Client: The target is a DUF4031 domain-containing protein from Betaproteobacteria: MAVYVDDECIEWRGKVWCHMVADTPEELHIFAARIGLKRVWFQSQSNYPHYDITLSVRGRALQLGAILADRPTLLSCARELKRQIAVQQEVPAAQLTLVF

The starting binder is a nanobody, numbered sequentially rather than by an antibody scheme: QVQLVESGGGLVQPGGRLRLSCAASGFTSRISLMQWYRQSPGTERELVAAISMRRGLTDYGDSVKGRFTISRDNAKTTVYLEMNSLKPEDTATYYCSADAGIRQYWGRGTQVTVSS

The two are predicted to dock like this:
């Protein structure tokens, strides 16, 4: 299981940003929290779910075991994340409302 | 043999300037990103400056913005860090890094010491 970062640098609001994904949503969110990202920053509604990270955060991610990936790998991983998130959202609402 | 060779470090007084160079050689994949990091004893390594090699986009750590400038040569094999208005807080080992393909490469580092 792995966390991936790219080098597709995009300038926005005076900073340069790249992308972070992982093999599973659970790994992604645990790793993101470890490097100081907030869950609300996760781009869950994208066709390619991901976190946007600055180059500084990217450097910390790589130091903590994230893997540099090319664009095909990153996009394939993000598509699998979207599939897994969609499956998780199919949990019946009755199971979520039984407490109280 | 892939190599990143830093040079230009040294001892300088506060308010002084230095220029670091990082020469890349032996790469078989195109270099996409080159960066300068620094680390002082007892601290985490921090990003100082970065330049995307194809598009020339630059970014800087907050503590050096406005004082440091990253640039590259025409052949895109050497990057420079112009360091102006140096402060004692800038004392660190400065490391060059390059992303090429799916690998990240590091130089050995060069010492910068800012002291009276």
């Amino acid at each position: 299981m792995a966390v991936y970062v790219d080098d597709e640098c995009i300038e926005w609001r005076g900073k340069v940003w790249c992308h972070m994904v992982a093999d599973t949503p659970e790994e992604l969110h645990i790793f993101a929290a470890r490097i100081g990202l907030k869950r609300v920053w996760f781009q869950s509604q994208s066709n390619y779910p991901h976190y946007d990270i600055t180059l500084s955060v990217r450097g910390r991610a790589l130091q903590l075991g994230a893997i540099l990936a090319d664009r095909p790998t990153l996009l394939s991983c993000a598509r699998e994340l979207k599939r897994q998130i969609a499956v998780q959202q199919e949990v019946p609402a009755a199971q979520l409302t039984l407490v109280f | 043999q892939v190599q990143l060779v830093e040079s230009g470090g040294g001892l300088v007084q506060p308010g002084g300037r230095l220029r670091l160079s990082c020469a890349a050689s032996g790469f078989t994949s195109r270099i996409s990103l080159m960066q300068w990091y620094r680390q002082s004893p007892g601290t985490e390594r921090e990003l100082v400056a970065a330049i995307s090699m194809r598009r020339g986009l630059t970014d800087y750590g907050d503590s050096v913005k406005g004082r440091f400038t990253i640039s590259r040569d025409n052949a895109k094999t050497t990057v420079y860090l112009e360091m102006n208005s140096l402060k004692p807080e800038d004392t660190a080992t400065y490391y060059c890094s390059a992303d090429a393909g799916i690998r990240q490469y590091w130089g050995r580092g060069t010492q910068v010491t800012v002291s009276s």

What does the site look like?

Consultant: The target presents a helical stretch from Leu55 to Leu64, beside strand residues Glu11, Val16 and Thr54 and loop residues Asp7, Cys9 and Leu68 to Asp70. The nanobody meets it with all three CDRs and part of its framework. Every structure and binding effect here is predicted from modelled interfaces, not measured. Each step is compared with the parent, the best design up to then.

Client: The first step is L33I in CDR1, where the binder's Leu33 rests on the target's Leu55. Does it bind more tightly or more loosely?

Consultant: Far more tightly, by prediction, and it becomes the parent. Ile33 touches the target's Asp7, Cys9, Leu55 and Arg58, so its branching near the backbone probably suits this spot. The pose also shifts, which may contribute. The binder's Tyr37 gains a hydrogen bond to the backbone of target Gly59, while its Arg55 loses one to target Cys9 and its Asp59 leaves target Lys15.

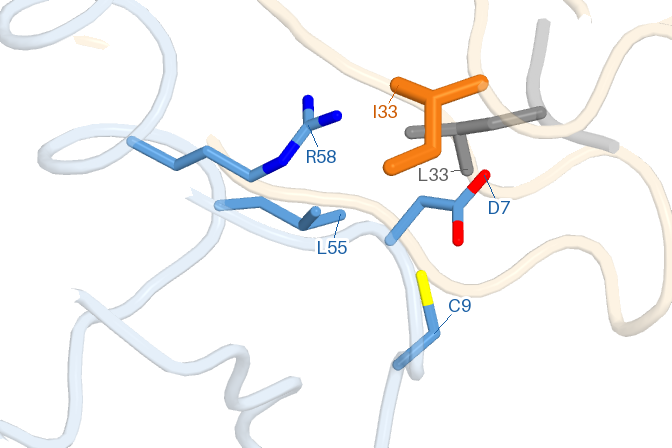
L33I by target Asp7, Cys9, Leu55 and Arg58, with the old side chain gray, the new one orange and the target's residues blue. Throughout, dashed lines are the polar contacts of just the one model drawn; the text follows the consensus of the predictions, so the two can differ.

Client: In CDR3, Ile102 lies against the target's Ala69 and Asp70. Is the effect of I102F on affinity positive, negative or null?

Consultant: Negative, in the model. Phe102 finds only the same partners, and the binder's Ile33 loses touch with target Cys9. The ring may disturb the fit without adding anything.

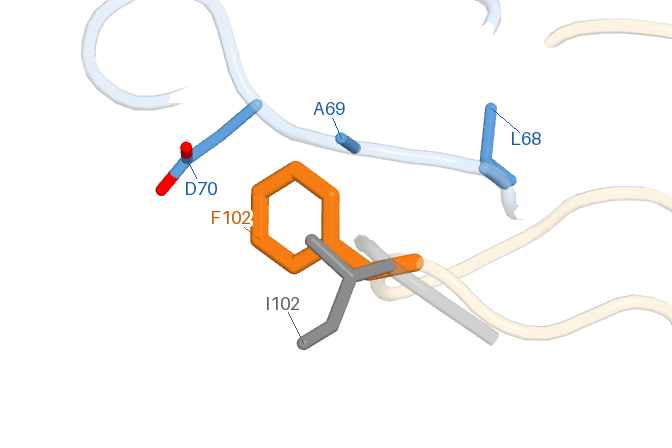
I102F near target Leu68, Ala69 and Asp70.

Client: Next door, Arg103 only grazes the target's Leu68. How does R103K compare with the parent?

Consultant: It matches the parent closely in predicted affinity and is not kept. Lysine retains the positive charge and the same faint contact, so little changes at the interface.

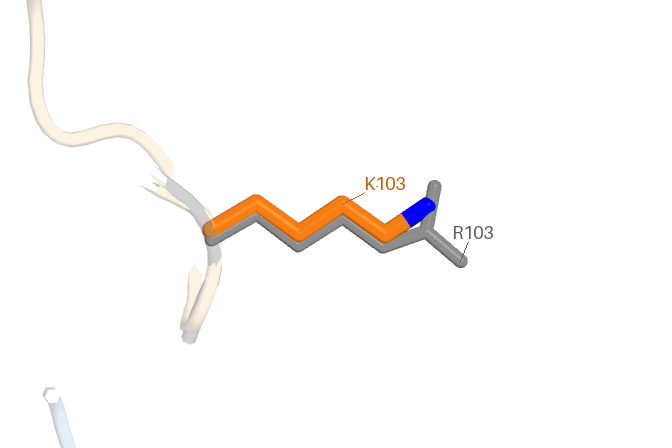
R103K, with no target residue near enough to draw.

Client: Asp59 in CDR2 now hydrogen-bonds to the target's Thr54 and Ser56, including the backbone of Ser56, and lies against its Leu55. Does D59S improve or spoil binding?

Consultant: It is predicted to spoil it badly, and the model cannot place the binder reliably. Serine is shorter and uncharged, and probably cannot replace a carboxylate that accepts hydrogen bonds at the start of the target's helix.

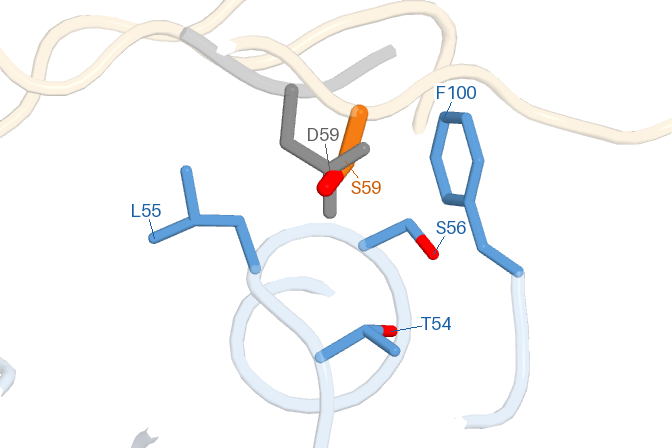
D59S by target Thr54, Leu55 and Ser56.

Client: Asp99 in CDR3 forms a salt bridge with the target's Arg58 and touches its Leu68. Does D99G tighten or loosen the complex?

Consultant: It greatly loosens the modelled complex, leaving no dependable pose. Glycine has no side chain to pair with that arginine, which is the likely cause, though a floppier CDR3 could also contribute.

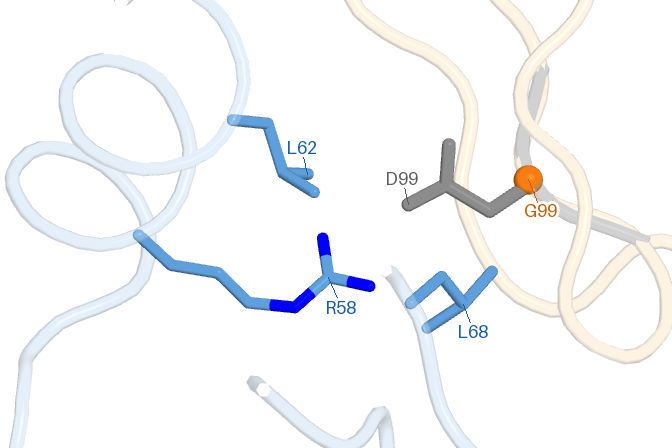
D99G laid onto the parent's pose, by target Arg58, Leu62 and Leu68.

Client: Back to Ile33, nestled among the target's Asp7, Cys9, Leu55 and Arg58. What does I33A do to the bound state?

Consultant: The predicted bound state is strongly destabilised, and its geometry becomes uncertain. A lone methyl group presumably cannot fill the space that isoleucine occupies.

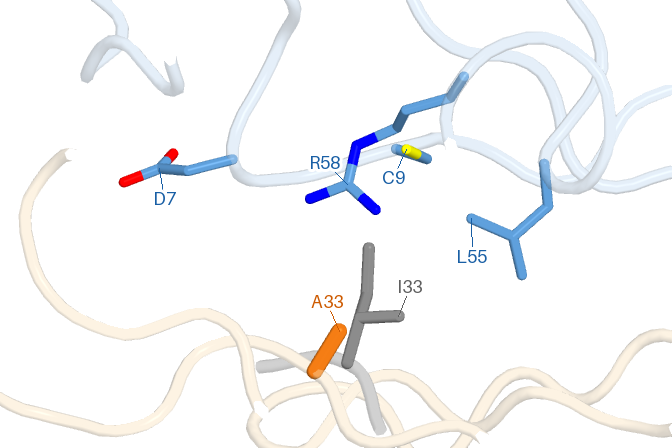
I33A amid target Asp7, Cys9, Leu55 and Arg58.

Client: I33S puts a hydroxyl among those same target residues. Does that bind more tightly or more loosely than the parent?

Consultant: Far more loosely, the predictions say, again with no convincing pose. A hydroxyl could in principle bond to the target's Asp7 or Arg58, but it apparently cannot make up for the missing hydrophobic bulk.

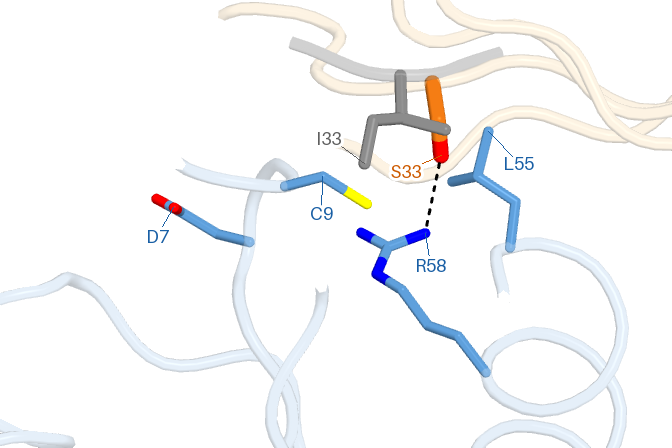
I33S amid target Asp7, Cys9, Leu55 and Arg58.

Client: Leu57 in CDR2 leans on the target's Glu11 and Val16. What is the effect of L57Y on affinity?

Consultant: Essentially null, as computed, so leucine stays. Tyr57 covers the same target residues, which suggests that a flat ring can substitute for leucine on this strand surface without offering more.

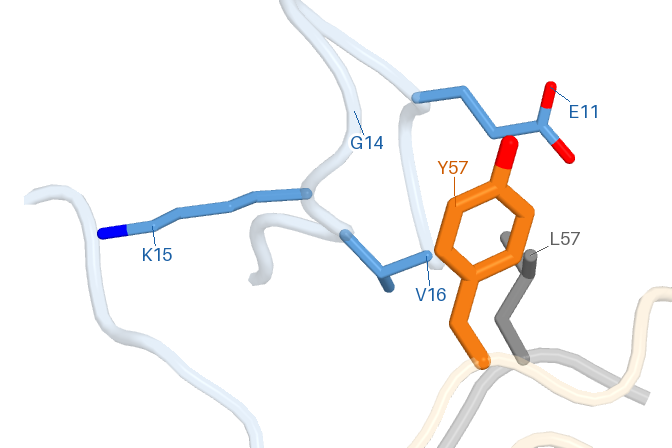
L57Y by target Glu11, Gly14, Lys15 and Val16.

Client: Gln35, at the end of CDR1, brushes the target's Arg58, Gly59 and Leu62. How does Q35M compare?

Consultant: It falls short of the parent in predicted affinity. Met35 still skims the target's Arg58 and Gly59 but no longer Leu62. Such light contacts hardly explain the drop; perhaps glutamine's amide suits the surroundings better than a nonpolar chain of similar length.

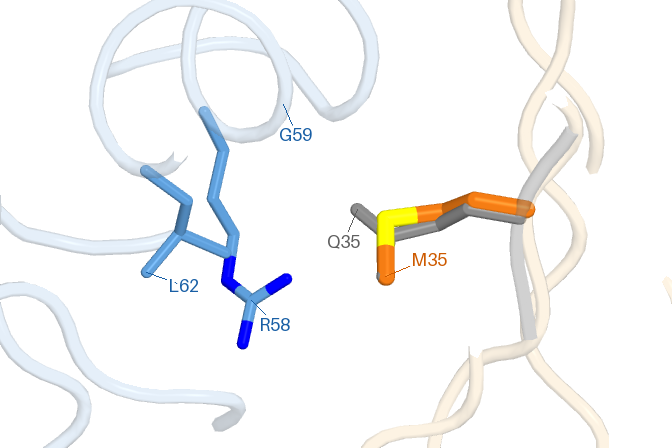
Q35M by target Arg58, Gly59 and Leu62.

Client: Q35D replaces that same lightly touching glutamine with an acid, near the target's Arg58. Does it improve or spoil binding?

Consultant: The model has it spoiling binding severely, with no trustworthy placement. A nearby opposite charge does not guarantee a salt bridge. Aspartate may be too short, leaving its charge partly buried and unpaired. Taken with methionine, this suggests a preference for a side chain both polar and neutral.

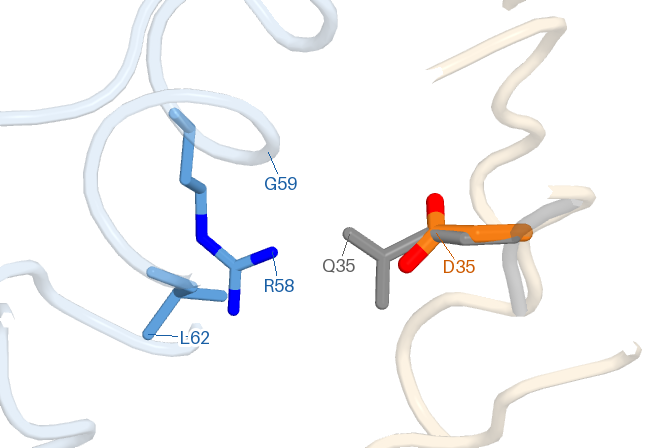
Q35D by target Arg58, Gly59 and Leu62.

Client: D99R reverses the charge of the binder residue that pairs with the target's Arg58 and touches its Leu68. Does the complex tighten or loosen?

Consultant: It loosens sharply in the model, and no reliable pose emerges. The salt bridge can no longer form, and a long, positive side chain facing the target's arginine would probably add repulsion and crowding.

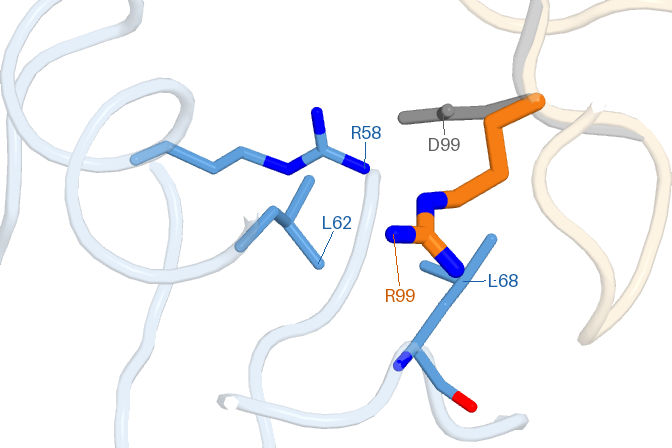
D99R laid onto the parent's pose, by target Arg58, Leu62 and Leu68.

Client: Ser52 in CDR2 touches the target's Cys9. How does S52T affect the bound state?

Consultant: The predicted bound state is stabilised, and this design, carrying L33I and S52T, becomes the parent. Thr52 contacts the target's Leu55 instead of Cys9. Its extra methyl probably adds hydrophobic packing, enough to outweigh the loss of the hydrogen bond from binder Asp59 to target Thr54.

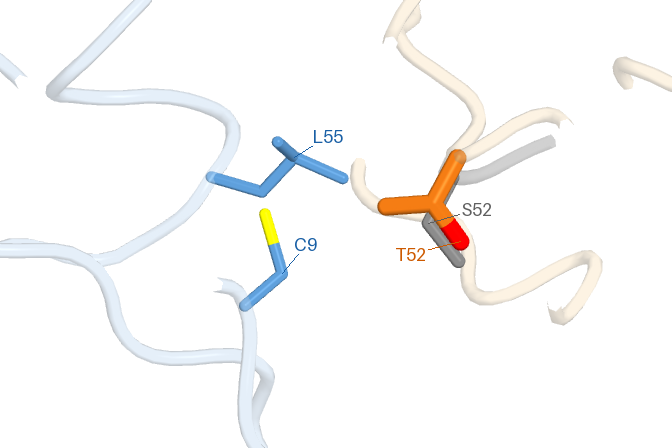
S52T by target Cys9 and Leu55.

Client: Gly101 in CDR3 makes only glancing contact with the target's Leu68. Is G101T tighter or looser than this new parent?

Consultant: Neither; it is expected to bind about as well, and glycine stays. Thr101 just skims the target's Asp7 and Leu68. There seems to be room for a side chain, but little for threonine to grip.

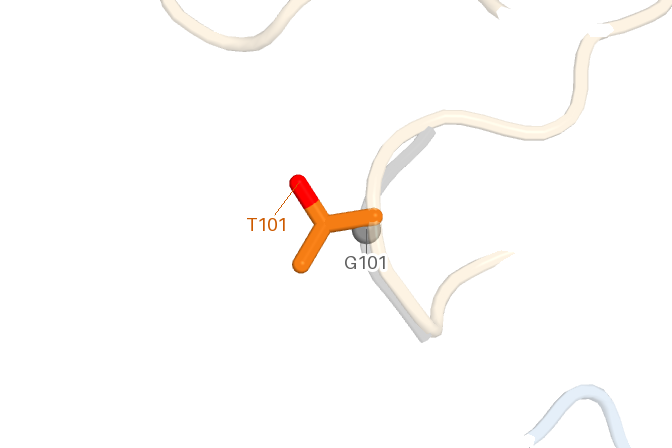
G101T, with no target residue near enough to draw.

Client: In this parent, Ile33 sits against the target's Asp7, Leu55 and Arg58. Is the effect of I33P positive, negative or null?

Consultant: Strongly negative, by prediction, and the binder's position is left unresolved. Proline is nonpolar, but its ring curls back onto the backbone, so it likely lacks isoleucine's reach, as alanine and serine do. It also removes a backbone hydrogen-bond donor and may distort CDR1.

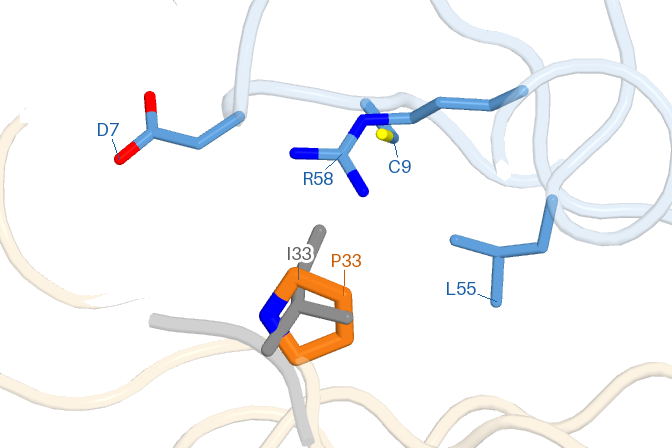
I33P amid target Asp7, Cys9, Leu55 and Arg58.

Client: R103N removes the charge from the binder arginine that grazes the target's Leu68. How does it compare?

Consultant: Its computed affinity is close to the parent's, and it is not adopted. Asn103 has the same marginal contact. With lysine also tolerated, neither length nor charge appears to matter much here.

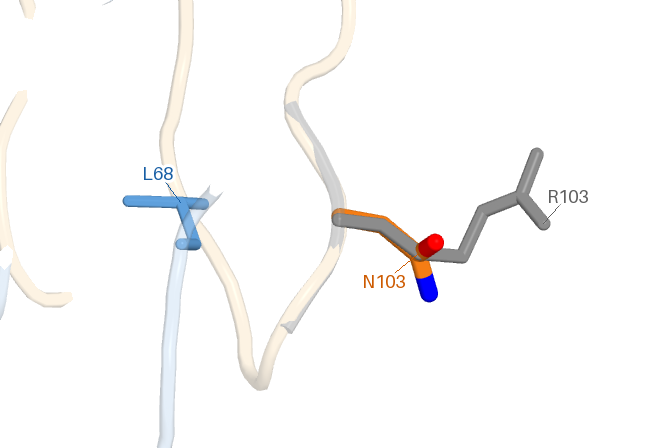
R103N near target Leu68.

Client: L57W puts a larger ring where the binder's leucine meets the target's Glu11 and Val16. Does it improve or spoil binding?

Consultant: It tends to spoil predicted binding. Trp57 keeps those partners and reaches the target's Ile10 too, so the contacts alone do not explain the loss. The double ring may fit awkwardly where tyrosine's single ring is accommodated.

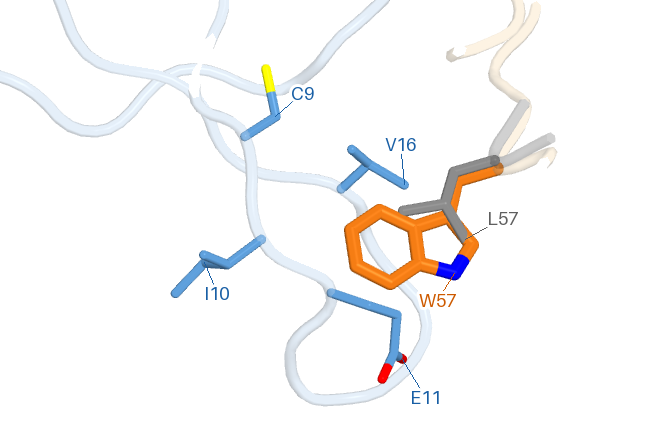
L57W by target Cys9, Ile10, Glu11 and Val16.

Client: L57V shortens that same leucine over the target's Glu11 and Val16. Does it tighten or loosen the complex?

Consultant: It loosens the modelled complex a great deal. Val57 still touches the target's Val16 but no longer Glu11. The position seems to need enough length to span both, as leucine and tyrosine have, without tryptophan's bulk.

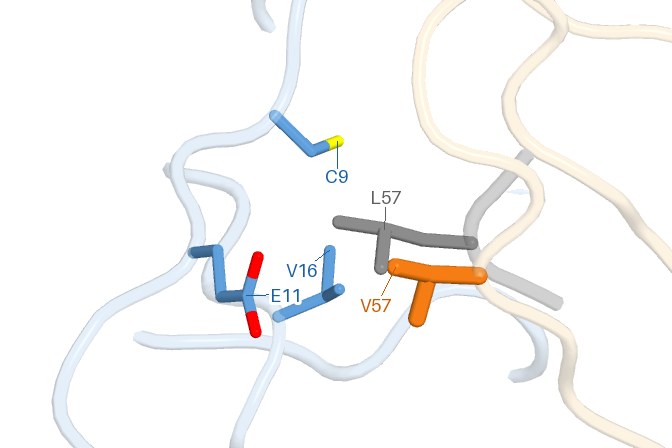
L57V by target Cys9, Glu11 and Val16.

Client: Ala50 in CDR2 sits against the target's Leu55. What is the impact of A50Y on the bound state?

Consultant: The bound state is heavily destabilised in the prediction, with no credible pose. If a methyl group already reaches that leucine, there is probably no room for an aromatic ring between the surfaces.

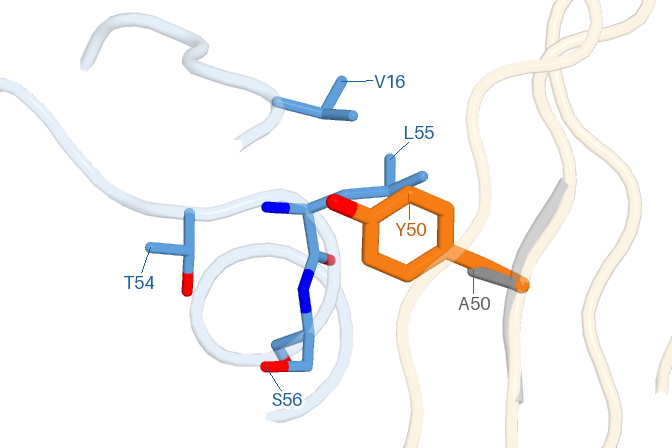
A50Y laid onto the parent's pose, by target Val16, Thr54, Leu55 and Ser56.

Client: D99T swaps in a neutral, polar residue for the binder aspartate that pairs with the target's Arg58 and touches its Leu68. Tighter or looser?

Consultant: Much looser, according to the model, which settles on no clear pose. Threonine is near aspartate in size and can hydrogen-bond, so, taken with glycine and arginine, it points to the negative charge as what matters.

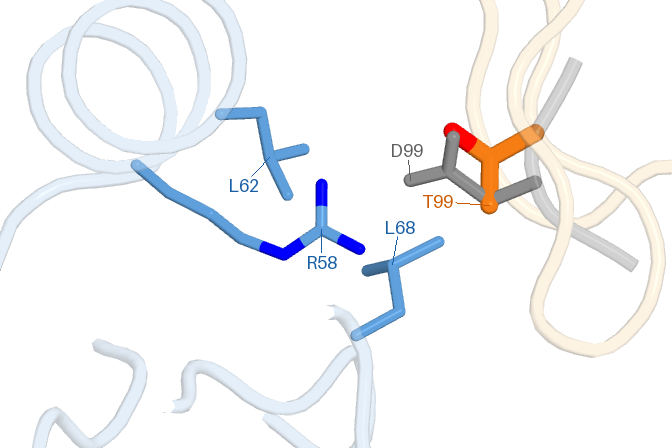
D99T by target Arg58, Leu62 and Leu68.

Client: Which design comes out best overall?

Consultant: The one carrying L33I and S52T, predicted to bind far better than the start, with a confidently modelled interface: QVQLVESGGGLVQPGGRLRLSCAASGFTSRISIMQWYRQSPGTERELVAAITMRRGLTDYGDSVKGRFTISRDNAKTTVYLEMNSLKPEDTATYYCSADAGIRQYWGRGTQVTVSS

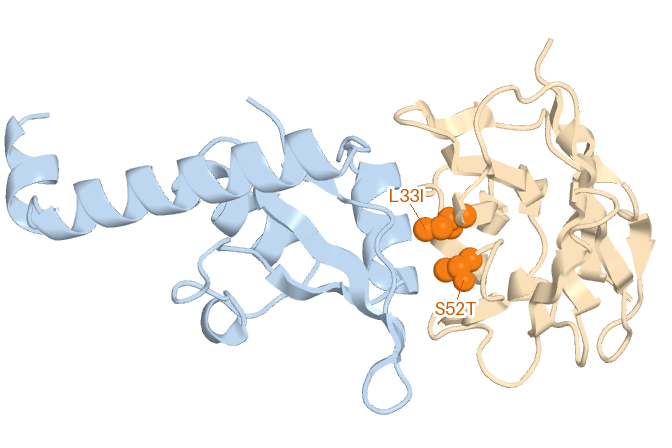
The whole final complex, target pale blue and binder pale orange, with the side chains changed from the start as orange spheres.

Client: So what does this target want from a binder?

Consultant: The predictions favor a close fit around the target's Leu55: isoleucine at binder position 33, threonine at 52, and the small Ala50. They favor acids at 99, pairing with the target's Arg58, and at 59, hydrogen-bonding to its Ser56. Position 57 does best with leucine or tyrosine spanning the target's Glu11 and Val16, position 35 with glutamine, and 102 with isoleucine rather than phenylalanine.

The binder's Ser32 and Tyr37 add modelled hydrogen bonds to the target's Asp7 and Gly59 backbone, though no substitution probes them. Positions 101 and 103 tolerate the changes tried.

The predictions argue against small residues or proline at 33, losing either acid, a large ring at 50, valine or tryptophan at 57, and methionine or aspartate at 35. Both predicted gains come from subtle changes that put a branched side chain against the target's Leu55.